# Reviewing a helical minibinder for AhpD

The starting design is a 63-residue minibinder that lays two helices against a mostly helical surface of its target, alkyl hydroperoxide reductase AhpD.

Target sequence: MPHEDHPTSTVNAVEEHEAKDRVAEIFADIKATKNLDFVPRFWRVIATNPVQLDLVWTTLKTLMHPEAVGRTAKLDAATREMVALAVSATNACPYCINSHTAALRKLGIDEEALGEVMAIAGLFNMTNALASGYQIEPDVRPPH

Starting design: NDAQRKAMQALIQAARWAIEFARREAEDDGGDSKEFRKLIQRMERTLRELERQFEEMEEEEDQ

Co-folded model of the target and the binder:
Amino acid sequence: MPHEDHPTSTVNAVEEHEAKDRVAEIFADIKATKNLDFVPRFWRVIATNPVQLDLVWTTLKTLMHPEAVGRTAKLDAATREMVALAVSATNACPYCINSHTAALRKLGIDEEALGEVMAIAGLFNMTNALASGYQIEPDVRPPH
Amino acid sequence: NDAQRKAMQALIQAARWAIEFARREAEDDGGDSKEFRKLIQRMERTLRELERQFEEMEEEEDQ
């Protein structure tokens, strides 16, 4: 059994049974959109600011769940999640890494492909450090 | 703090892109979803409110 006699975040979350009005609508929409039977901790924590919760969720839904809002995105679902995973790995966010890895596994992305995403992210974090550290001026530019 | 400021700036930029993408598709699709237009309008309202909160945060730090 998970032990919860220590804080799991710096603020008290809004639990599902405490949610009212727009927050409750958003929690229900998160579960329906993600096909979950609970609201993940991230959402319960940021619900302490309902304006922030609203904008974060609707932005995420628009970008990462375009079909749910009637959009046809240029990037497919696996590509979107791999972009998100690379960002999460770069910023060393364990919560985010686990969330995007879980989403990618549901999309059928295997362990070898996940390893390639991590290797690519690591490589370019390293080359970014060299380019920044040497203050290299660009000499390859996108075409018009 | 700096982390919160960066997160707010990133959210504002991402929301602006999401609204633009959604707005273009609503126009191309002929606007057949009332729920889609309501989503866009809500995002615009909450974006403006969040931008106001961000500006207040910056002004307090300049004091």
């Amino acid at each position: 059994m998970p032990h919860e006699d220590h804080p799991t975040s710096t603020v008290n979350a809004v639990e599902e049974h405490e949610a009212k009005d727009r927050v409750a609508e958003i929690f229900a929409d998160i579960k329906a959109t993600k096909n979950l039977d609970f609201v993940p901790r991230f959402w319960r924590v940021i619900a302490t600011n309902p304006v922030q919760l609203d904008l974060v969720w609707t932005t995420l839904k628009t970008l990462m769940h375009p079909e749910a809002v009637g959009r046809t995105a240029k990037l497919d679902a696996a590509t979107r999640e791999m972009v998100a995973l690379a960002v999460s790995a770069t910023n060393a966010c364990p919560y985010c890494i686990n969330s995007h890895t879980a989403a990618l596994r549901k999309l059928g992305i295997d362990e070898e492909a996940l390893g390639e995403v991590m290797a690519i992210a690591g490589l370019f974090n390293m080359t970014n450090a060299l380019a920044s550290g040497y203050q290299i001026e660009p000499d390859v530019r996108p075409p018009h | 703090n700096d982390a919160q400021r960066k997160a707010m700036q990133a959210l504002i930029q991402a929301a602006r892109w999401a609204i633009e993408f959604a707005r273009r598709e609503a126009e191309d699709d002929g606007g057949d979803s009332k729920e889609f237009r309501k989503l866009i309008q809500r995002m615009e309202r909450t974006l403006r409110e969040l931008e106001r909160q961000f500006e207040e945060m910056e002004e307090e730090e300049d004091q």

At one end of the site, binder L11, A15, T46, L47 and L50 gather around target L55. In the middle, binder M43 rests against target T58 and T59, while binder A18 and F21 meet target L63. At the other end, binder E25 forms a salt bridge with target R71.

All structures and binding effects described here are computed, not measured. Each trial modifies the baseline, meaning the best design so far.

## Trial 1: M43S

With M43S, computed binding goes down, and the starting design remains the baseline. Methionine lies across target T58 and T59, whereas the serine variant cannot be placed reliably. A short, polar side chain probably leaves the threonine methyl groups uncovered.

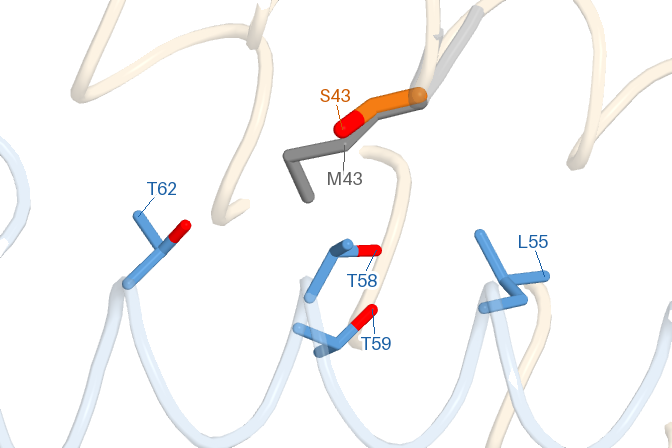
M43S beside target L55, T58, T59 and T62, with the old side chain in gray, the new one in orange and target residues in blue. The close-ups each come from a single predicted structure, whose polar contacts are dashed; the description keeps to bonds found in a majority of the models.

## Trial 2: Q13K

Q13K leaves computed binding about level and is not kept. Neither side chain makes a lasting contact with AhpD, so the added charge has no evident partner.

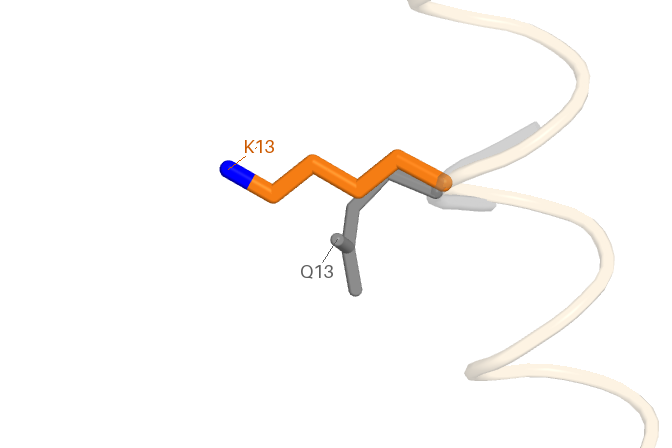
Q13K, with no target residue near enough to draw.

## Trial 3: A18I/R42Q/M43W

A18I/R42Q/M43W sends computed binding down and is set aside. No dependable bound structure emerges. Isoleucine and tryptophan may crowd the target helix bearing T58, T59, T62 and L63, while glutamine cannot reproduce the salt bridge from binder R42 to target D54. Any of these could contribute.

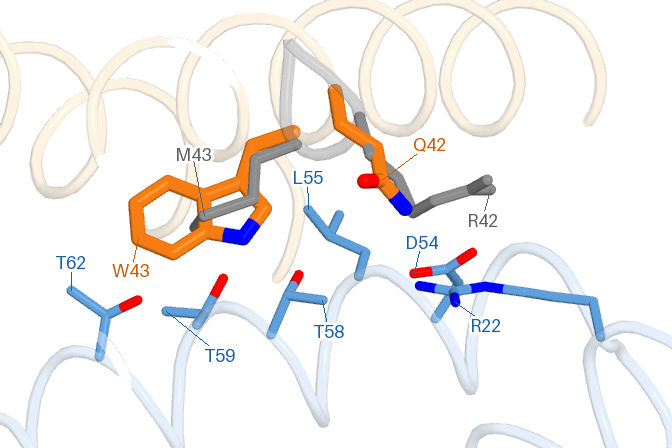
M43W and R42Q near target R22, D54, T58 and T59.

## Trial 4: L50V

Computed binding goes up with L50V, which enters the baseline. Both side chains touch target L55, so the contacts do not explain the gain. The smaller valine may simply fit more comfortably in this hydrophobic cluster.

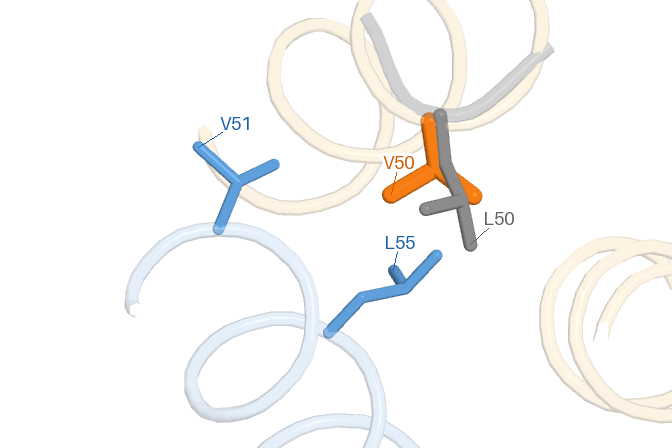
L50V next to target V51 and L55.

## Trial 5: E25W/L47Y/E49D

After E25W/L47Y/E49D, computed binding goes down sharply, and the baseline stands. Binder W25 still meets target R71 but loses the salt bridge and the hydrogen bond to the target T72 backbone. Binder Y47 and D49 only graze target L55 and V51, respectively, and binder F36 leaves target R71. A new hydrogen bond from binder Q53 to target N49 apparently cannot compensate.

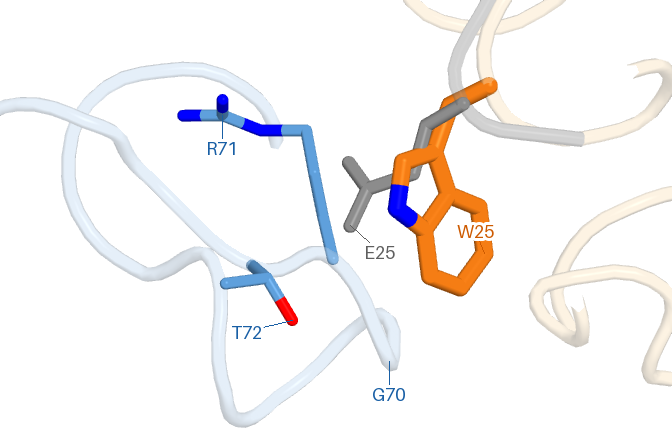
E25W alongside target G70, R71 and T72.

## Trial 6: A22F

A22F moves computed binding up and is carried forward. Alanine scarcely reaches target T62 and R71, whereas phenylalanine settles against both and against target L63. The ring likely fills space between these side chains, outweighing the contacts that binder A18 and F21 lose there. Elsewhere, binder L11, F36 and Q53 pick up target Q52, T62 and N49, respectively.

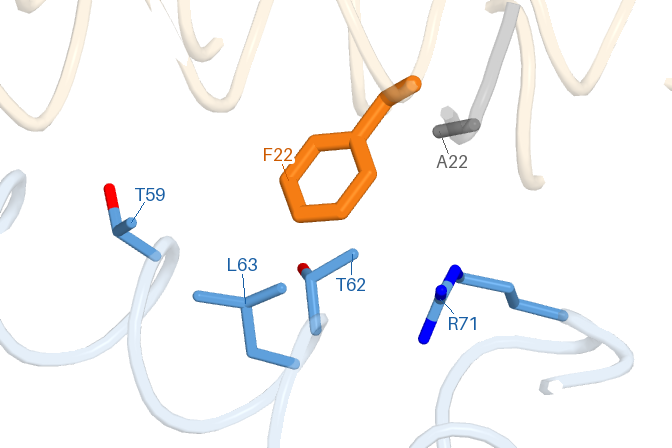
A22F among target T59, T62, L63 and R71.

## Trial 7: R16K/E25D/S33V

Computed binding goes far down with R16K/E25D/S33V, so the set is dropped. Binder position 16 has no stable contact either way, and V33 loses serine's faint touch on target V69 and G70. Binder D25 stays against target R71 without the salt bridge. Aspartate's shorter reach is a plausible cause, though it is not tested alone.

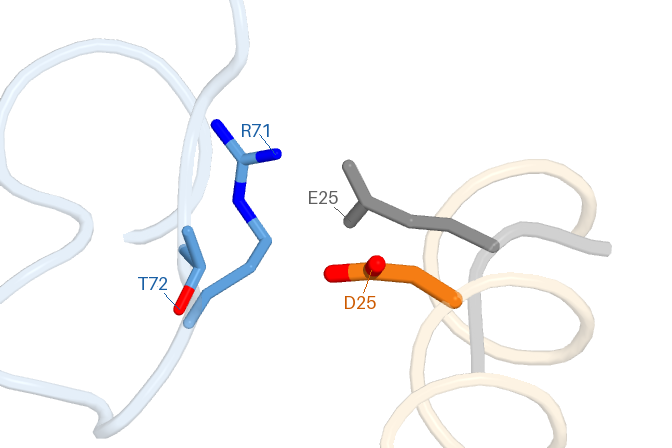
E25D beside target R71 and T72.

## Trial 8: E35Q/L39I/M43L

E35Q/L39I/M43L takes computed binding up and gives a new baseline. Binder position 35, previously unengaged, now touches target V69 and hydrogen-bonds to the backbone of target A68 and G70. Glutamine's amide can donate hydrogen bonds, which a carboxylate cannot. Binder S33 and F36 also gain hydrogen bonds to this stretch, while binder I39 and L43 keep their predecessors' partners. The credit belongs to the group.

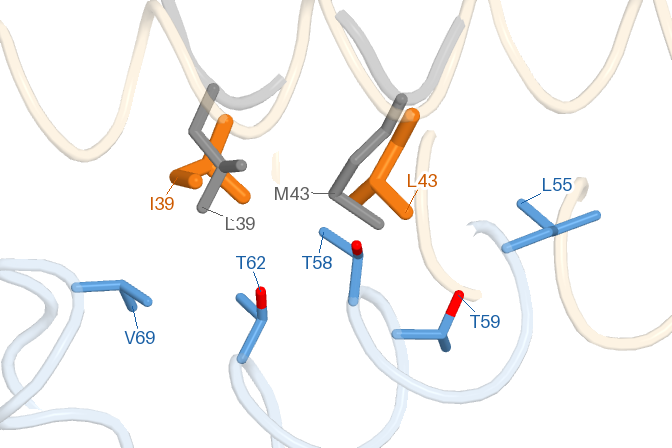
M43L and L39I facing target T58, T59, T62 and V69.

## Trial 9: L11V/E20A/F36L

With L11V/E20A/F36L, computed binding goes up, and all three are retained. Binder V11 holds target L55 and V56 but releases target Q52, and binder position 20 remains outside the interface. Binder L36 keeps only target R71, giving up target T62 and V69. The hydrogen bonds to target A68 and G70 disappear too. These losses leave the gain unexplained, but suggest that those bonds are dispensable.

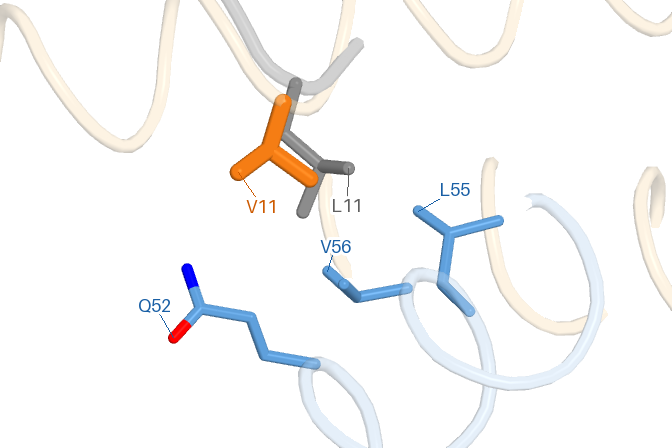
L11V near target Q52, L55 and V56.

## Trial 10: V11K/A15V/F22Y

V11K/A15V/F22Y drives computed binding steeply down and is discarded. The variant's placement is uncertain, so the old contacts are the only guide. Lysine would bring charge to hydrophobic target L55 and V56, valine would add bulk against target L55, and tyrosine would need room for its hydroxyl near target L63.

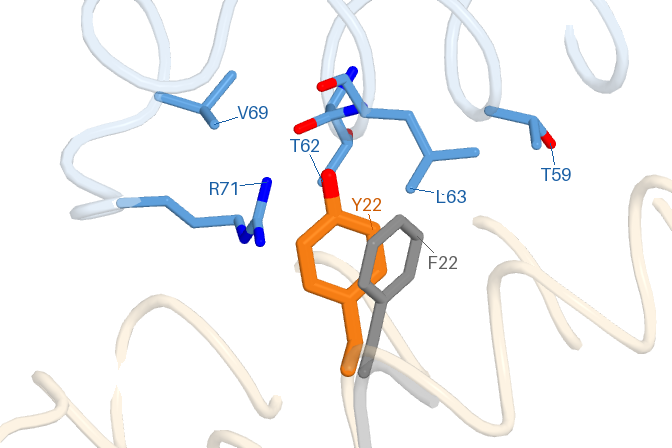
F22Y, with the variant overlaid on the earlier design's pose, near target T59, T62, L63, V69 and R71.

## Trial 11: V11R/F22T/I39L

Under V11R/F22T/I39L, computed binding goes down heavily, and the baseline is unchanged. The prediction finds no trustworthy arrangement. Leucine occupies binder position 39 in earlier baselines, so the likelier causes are the charge beside target L55 and V56 and the removal of the ring against target T62, L63 and R71.

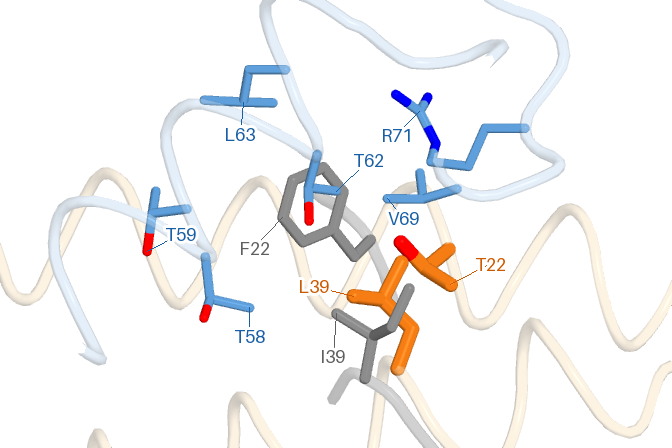
I39L and F22T with target T62, L63, V69 and R71.

## Trial 12: A15I/F22T/T46V

Computed binding goes a long way down for A15I/F22T/T46V, which is not adopted. The bound geometry is unresolved. Besides the loss of the ring, isoleucine may crowd target L55, and valine removes a hydroxyl near target D54. Their effects cannot be separated.

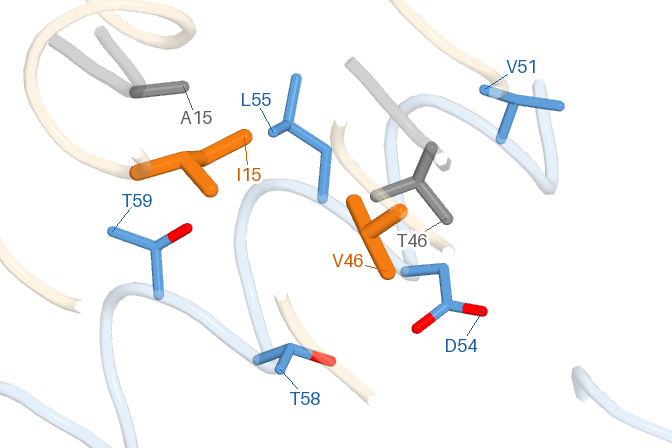
T46V and A15I around target V51, D54, L55, T58 and T59.

## Trial 13: E27R

E27R makes little difference to computed binding, so glutamate stays. Neither residue engages AhpD consistently, which probably explains why even a charge reversal is tolerated.

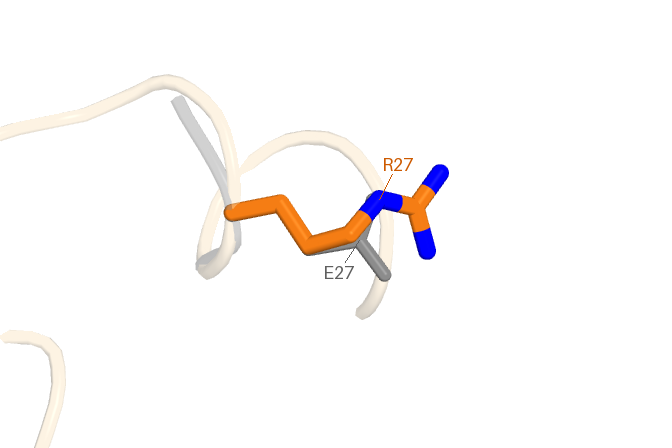
E27R, with no target residue within drawing range.

## Trial 14: E25M/L36F/Q53V

E25M/L36F/Q53V pushes computed binding sharply down and is left behind. The complex cannot be modelled with confidence. Methionine cannot form the salt bridge to target R71, nor can valine's side chain hydrogen-bond to target N49. Since binder F36 is present in earlier baselines, these polar losses are the stronger suspects, although the reversion may contribute.

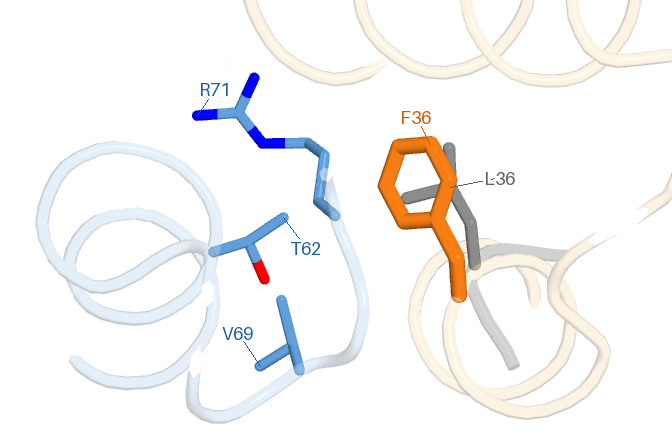
L36F close to target T62, V69 and R71.

## Trial 15: A18S/F22Y/I39L

With A18S/F22Y/I39L, computed binding goes down by a wide margin, and the baseline holds. Binder Y22 gains hydrogen bonds to the backbone of target T59 and L63 but loses target R71. Binder L39 loses target V69, binder F21 leaves target L63, and binder S18 merely brushes target T59. The new bonds may not repay the lost packing and the cost of taking hydroxyls out of water.

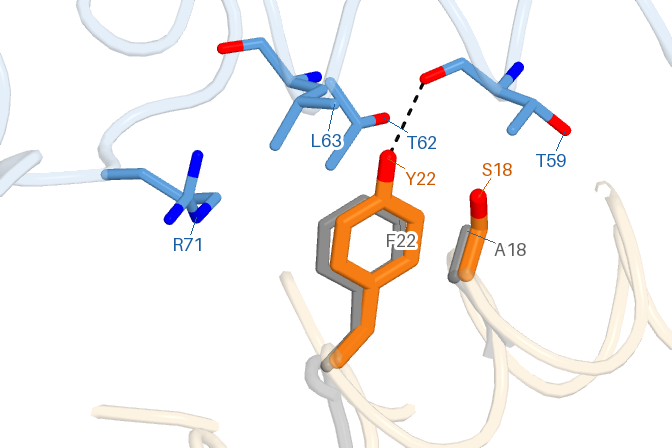
F22Y and A18S beside target T59, T62, L63 and R71.

## Trial 16: F21L

Computed binding is roughly steady with F21L, and phenylalanine is kept. Its contact with target L63 fades to a light touch with leucine, and binder L36 loses target R71. These contacts seem to contribute little.

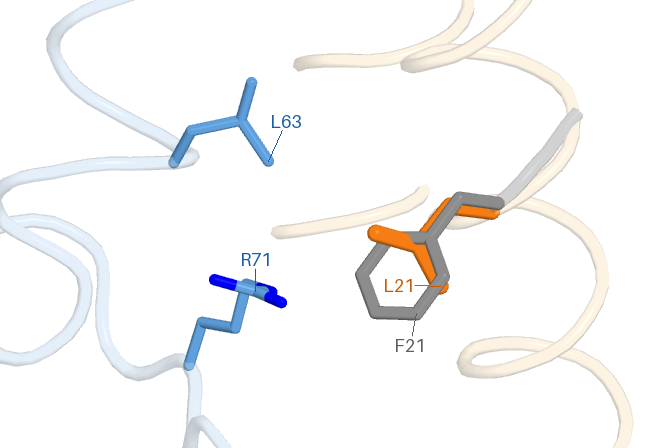
F21L near target L63 and R71.

## The final design and what AhpD favors

The best design is the baseline from trial 9, carrying L11V/E20A/A22F/E35Q/F36L/L39I/M43L/L50V. Its computed binding is far above that of the start, and its interface is predicted with confidence.

Final design: NDAQRKAMQAVIQAARWAIAFFRREAEDDGGDSKQLRKIIQRLERTLREVERQFEEMEEEEDQ

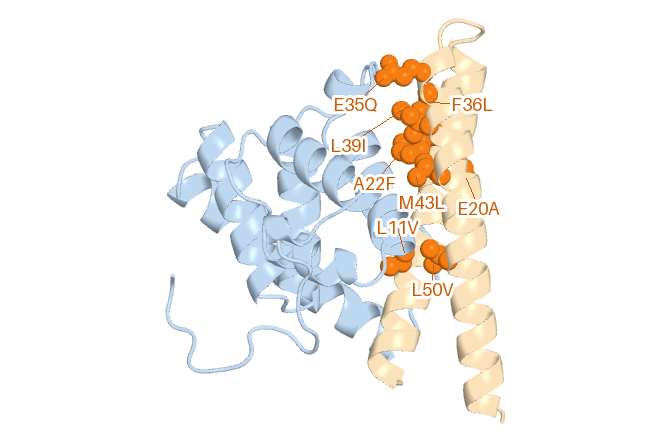
The whole final complex, with the target in pale blue, the binder in pale orange and side chains that differ from the start as orange spheres.

The predictions favor compact hydrophobic residues around target L55: binder V11, A15 and V50, supported by T46 and L47. Further along, they favor binder L43 over target T58 and T59, binder I39 against target V69, and binder F22 between target T62, L63 and R71. Only the gains from V50 and F22 are isolated by single substitutions.

Around this core, the preferred design pairs binder E25 with target R71, binder R42 with target D54, binder Q53 with target N49, and binder Q35 with the target V69 backbone. Binder L36 also leans on target R71. Support for these choices comes only from grouped substitutions.

On the binder, the predictions disfavor serine at 43. Less certainly, they argue against positive charge at 11, added bulk at 15, tyrosine or threonine at 22, and replacing glutamate at 25. The substitutions tried at 13, 21 and 27 offer no clear predicted benefit.